# Substitutions in a minibinder against a Klebsiella GGDEF domain-containing protein

Target sequence: MMMIDIDNFKMINDTWGHPMGDRVILAVADLIKKNVRSEDIVARLGGEEFGVIMTNINPTDAEKFAERIRRTIESRTQNGNSYNIPKTITLSIGLLNIRNTHSTLSQVNHLVDKALYDAKRKGKNCVVAKTLNEMRQ

Starting binder: MDDFLKRLSPKARKIVDDFEKLLRRSDPDRQFDLFLRKMDDVRNNPDLTEEERRLVLKAFMIIYVLAVLKRQQ

All structures and outcomes here are computed predictions, plausible but untested by experiment.

## Trial 1: Lys58Pro and Tyr64Asn

In binder helix 4, Lys58 touches target Met3 and Leu45, hydrogen-bonds to Asn109 and forms a salt bridge with Asp113; Tyr64 rests against target Ile41. Predicted affinity falls sharply relative to the starting template. Pro58 keeps only Met3, and Asn64 merely grazes target Ile53. Lost charge pairing, lost packing and a helix-disrupting proline may all contribute.

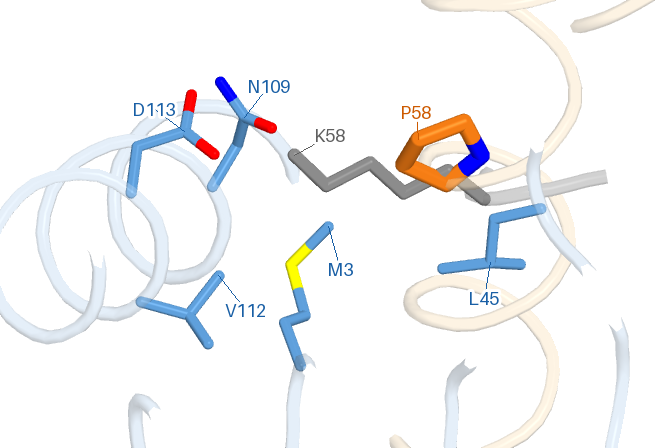
Lys58Pro near target Asn109 and Asp113, with the old side chain gray, the new one orange and target residues blue. Dashes in these pictures mark polar contacts in a single prediction; the text follows the consensus of the predictions, so the two can differ.

## Trial 2: Lys58Arg and Met61Phe

Lys58 pairs with target Asp113, while Met61, also in helix 4, lies across target Ala43, Gly51, Val52 and Ile53. The variant comes out behind in the prediction. Arg58 keeps that pairing and takes up target Glu49, which binder Arg54 loses. Phe61 adds target Met1, Met3 and Leu45. The bulkier residues may displace their neighbors.

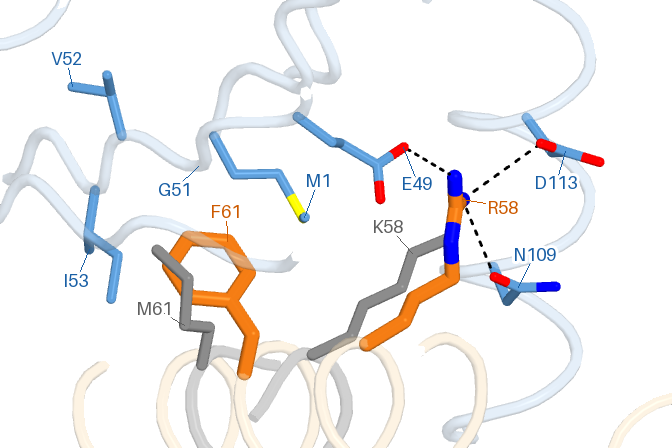
Met61Phe and Lys58Arg near target Glu49, Ile53 and Asp113.

## Trial 3: Phe35Tyr and Ile62Val

Phe35, in helix 3, contacts target Ile41; Ile62, in helix 4, nestles among target Met1, Leu105, Val108 and Asn109. The pair is predicted to destabilize the complex greatly. Tyr35 retains Ile41, but Val62 loses Asn109. An underfilled site or a poorly accommodated hydroxyl could be responsible.

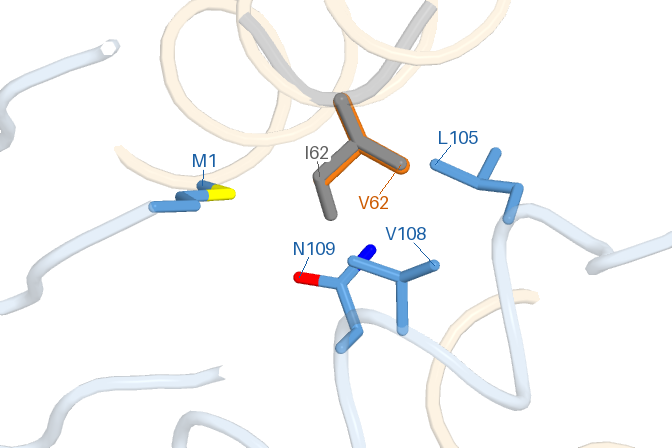
Ile62Val beside target Met1, Leu105, Val108 and Asn109.

## Trial 4: Glu20Gln

Glu20, in helix 2, has no persistent contact with the target. Predicted affinity rises, and this variant becomes the template. Gln20 also stays clear of the target. Removing a negative charge might act indirectly, but the contacts offer no explanation.

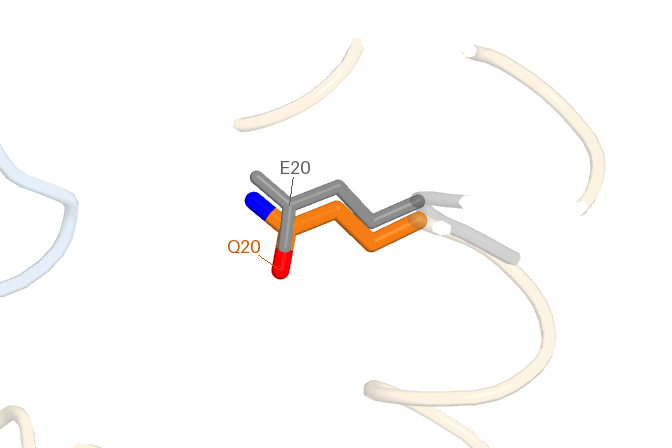
Glu20Gln, with no target residue close enough to draw.

## Trial 5: Phe35Trp and Ile63Val

Phe35 sits against target Ile41, and Ile63, in helix 4, against target Leu105. The predicted effect is negative. Trp35 keeps Ile41, whereas Val63 hardly reaches Leu105. Either the larger ring or the shorter side chain may fit less well.

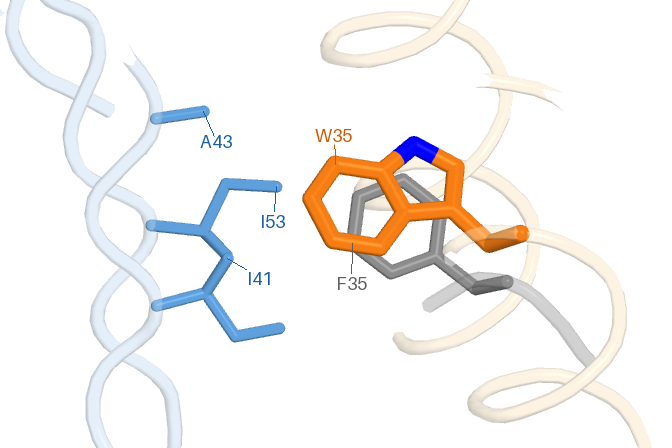
Phe35Trp near target Ile41, Ala43 and Ile53.

## Trial 6: Phe4Trp

Phe4, in helix 1, touches target Leu105, Ser106 and Asn109, and its backbone hydrogen-bonds to Ser106. Predicted affinity decreases. Trp4 keeps Leu105 and Asn109 but loses Ser106 altogether, suggesting that the larger ring shifts the start of the helix.

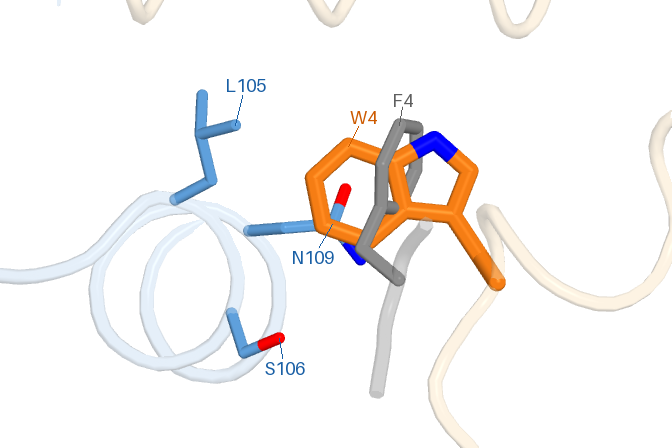
Phe4Trp beside target Leu105, Ser106 and Asn109.

## Trial 7: Met61Phe

Met61 covers the strand surface formed by target Ala43 and Gly51 through Ile53. On its own, this substitution comes out far behind in the prediction. Phe61 adds target Met1 and Leu45, but binder Arg54 and Lys58 lose Leu45, and binder Phe35 loses target Ile41. A rigid ring probably disturbs packing that flexible methionine accommodates.

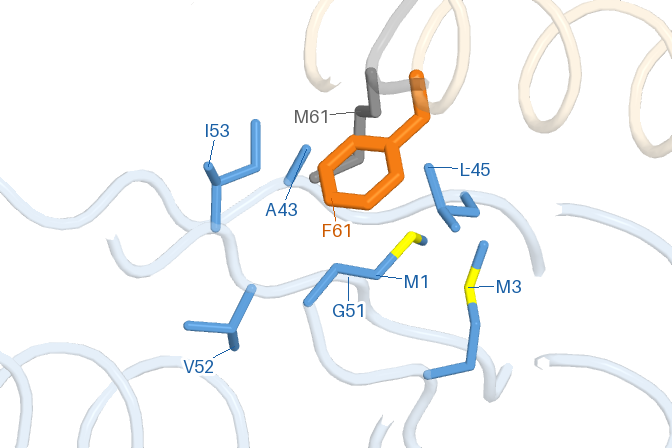
Met61Phe among target Ala43, Leu45, Gly51 and Ile53.

## Trial 8: Asp3Pro and Phe32His

Asp3, at the start of helix 1, only brushes target Ser106; Phe32, in helix 3, contacts target Ile41. Predicted affinity increases, and both substitutions join Gln20 in the template. Pro3 settles against Ser106, His32 keeps Ile41, and binder Ala59 replaces Ile63 against target Leu105. Proline often suits a helix's first turn and may steady this one, although neither substitution is tested alone.

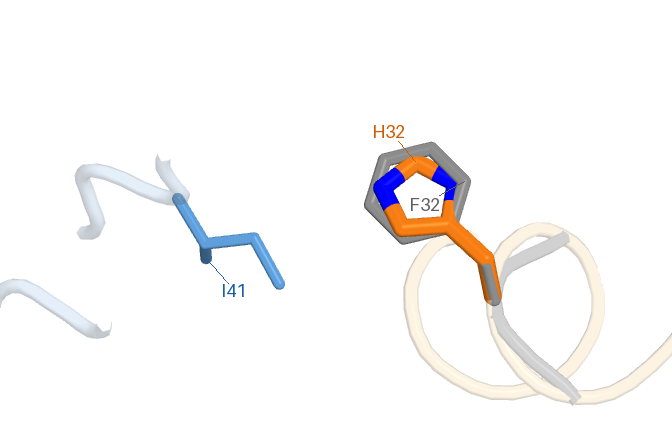
Phe32His beside target Ile41.

## Trial 9: Ser26Ala

Ser26 lies in a binder loop without lasting target contacts. Predicted affinity is essentially unchanged, so the template stays. Ala26 likewise has no stable partner on the target, and the hydroxyl appears dispensable.

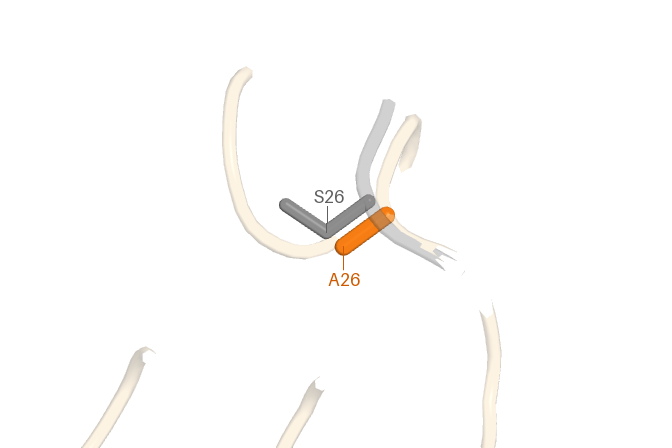
Ser26Ala, with no target residue near enough to show.

## Trial 10: Pro3Gln and Phe35Met

Pro3 rests on target Ser106, and Phe35 on target Ile41. The predicted effect is neutral, and neither substitution is kept. Gln3 hydrogen-bonds to Ser106 through its backbone, Met35 retains Ile41, and binder His32 gains hydrogen bonds to the backbone of target Ser38 and Glu39. Neither proline nor an aromatic ring seems essential here, though opposing effects could cancel.

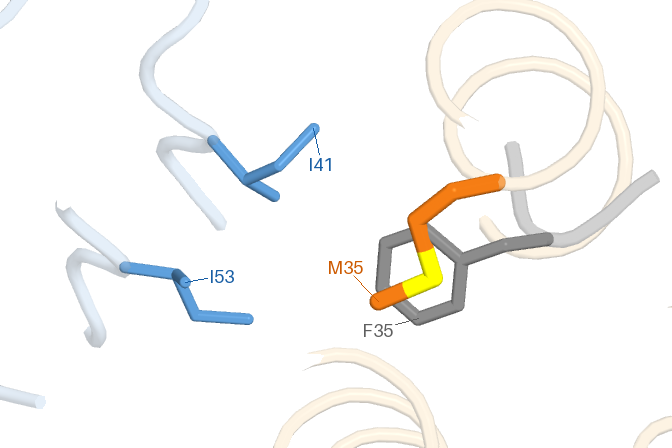
Phe35Met near target Ile41 and Ile53.

## Trial 11: Lys70Arg

Lys70, late in helix 4, just grazes target Thr101. The variant comes out level in the prediction and is not adopted. Arg70 lies against Thr101 and hydrogen-bonds to the backbone of target Thr101 and Ser103. Such peripheral bonds may do little more than replace bonds to water.

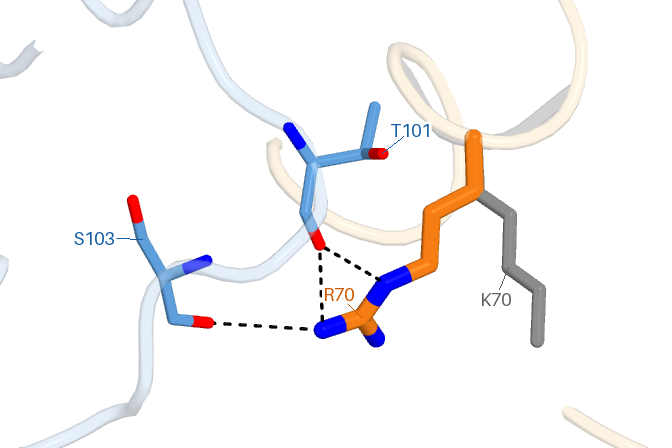
Lys70Arg beside target Thr101 and Ser103.

## Trial 12: Met61Phe

In this template, Met61 touches target Leu45 as well as Ala43 and Gly51 through Ile53. Predicted affinity falls. Phe61 gains target Met1, which binder Ile62 loses, and binder Arg54 and Lys58 again lose Leu45. The ring appears to gain contacts at its neighbors' expense.

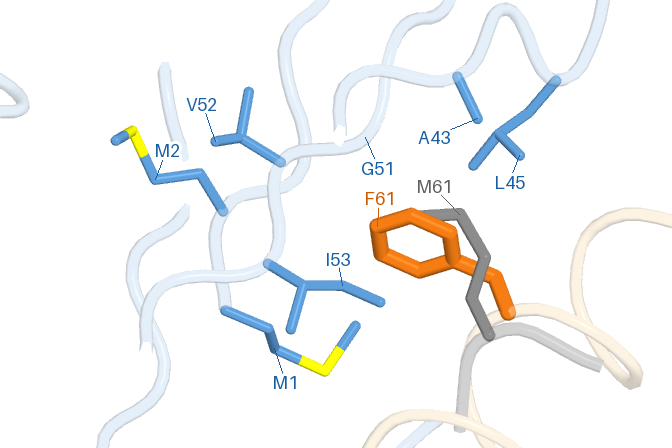
Met61Phe among target Met1, Ala43, Leu45 and Ile53.

## Trial 13: Ile62Phe

Ile62 occupies the space between target Met1, Leu105, Val108 and Asn109. The substitution is predicted to destabilize the complex. Phe62 reaches target Met3 and Val112 but leaves Leu105, as does binder Ala59. Together with trial 3, this suggests a site shaped closely to isoleucine.

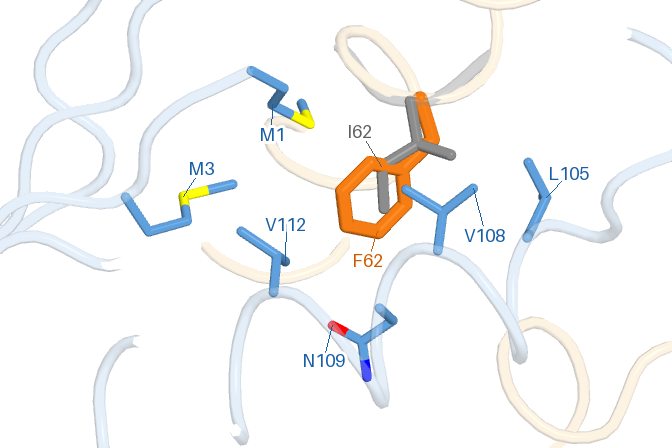
Ile62Phe among target Met3, Leu105, Val108 and Val112.

## Trial 14: Pro3Asn and Arg54Lys

Pro3 contacts target Ser106, while Arg54, in helix 4, lies against target Leu45 and forms a salt bridge with Glu49. The pair comes out behind in the prediction. Asn3 scarcely meets Ser106; Lys54 preserves the salt bridge but loses Leu45. Reduced packing at either site could explain the result.

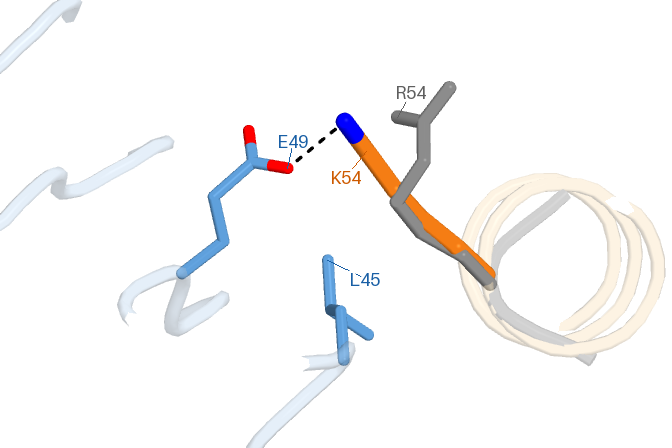
Arg54Lys beside target Leu45 and Glu49.

## Trial 15: Phe35Tyr and Leu66Arg

Phe35 touches target Ile41, and Leu66, in helix 4, touches target Ser103 and Val108. Predicted affinity decreases. Tyr35 adds target Ile53, while Arg66 trades its packing for a hydrogen bond to the Ser103 backbone. Both changes put polar groups near nonpolar surface, which may be costly.

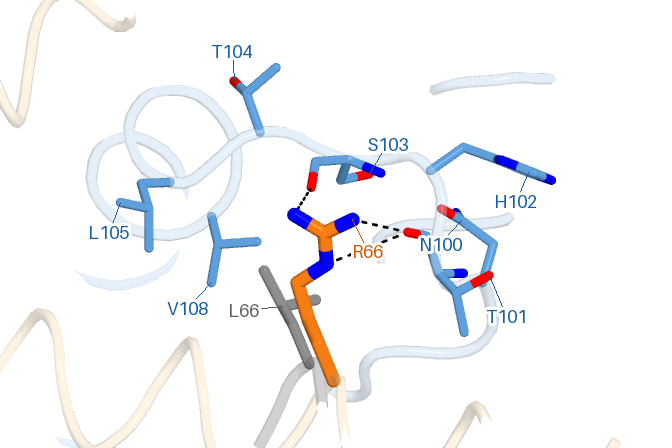
Leu66Arg near target Ser103, Leu105 and Val108.

## Trial 16: Phe4Trp

Phe4, now preceded by Pro3, contacts target Leu105 and Asn109, with a backbone hydrogen bond to Ser106. The predicted effect is negative. Trp4 loses that bond, binder Pro3 leaves Ser106, and binder Leu5 and Ala59 leave Leu105. As in trial 6, tryptophan seems too bulky.

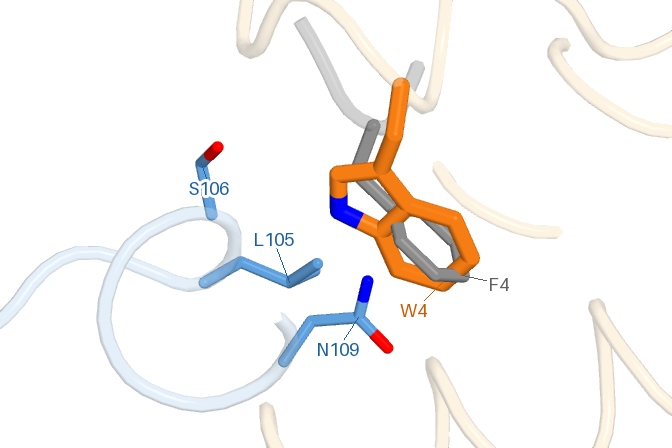
Phe4Trp near target Leu105, Ser106 and Asn109.

## Final design and target preferences

The best design carries Asp3Pro, Glu20Gln and Phe32His. It comes out ahead of the starting binder in the prediction, and its interface is modelled with confidence.

Final binder: MDPFLKRLSPKARKIVDDFQKLLRRSDPDRQHDLFLRKMDDVRNNPDLTEEERRLVLKAFMIIYVLAVLKRQQ

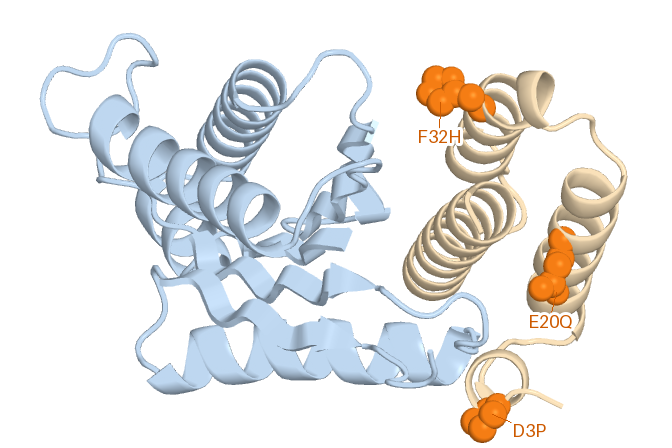
The final complex, with the target pale blue, the binder pale orange and the substituted side chains as orange spheres.

The predictions favor a closely fitted helix 4 with medium-sized nonpolar side chains: Met61 over the target's strands, Ile62 between target Met1 and the Leu105 helix, and probably Leu66 by target Val108. Alongside, they favor retaining binder Arg54 and Lys58, which combine packing against target Leu45 with salt bridges to Glu49 and Asp113, respectively, although neither is varied alone.

In helix 1, the predictions favor Phe4 against target Leu105, with its backbone bonded to Ser106. Target Ile41 appears to accept binder His32 and either phenylalanine or methionine at position 35. Away from the interface, glutamine is preferred to glutamate at binder position 20, for unclear reasons.

The clearest substitutions to avoid are bulky aromatics: tryptophan at binder position 4 and phenylalanine at 61 or 62. Proline at 58 and tyrosine or tryptophan at 35 are also suspect, though seen only in pairs. Extra contacts do not by themselves raise predicted affinity, especially when they displace existing ones.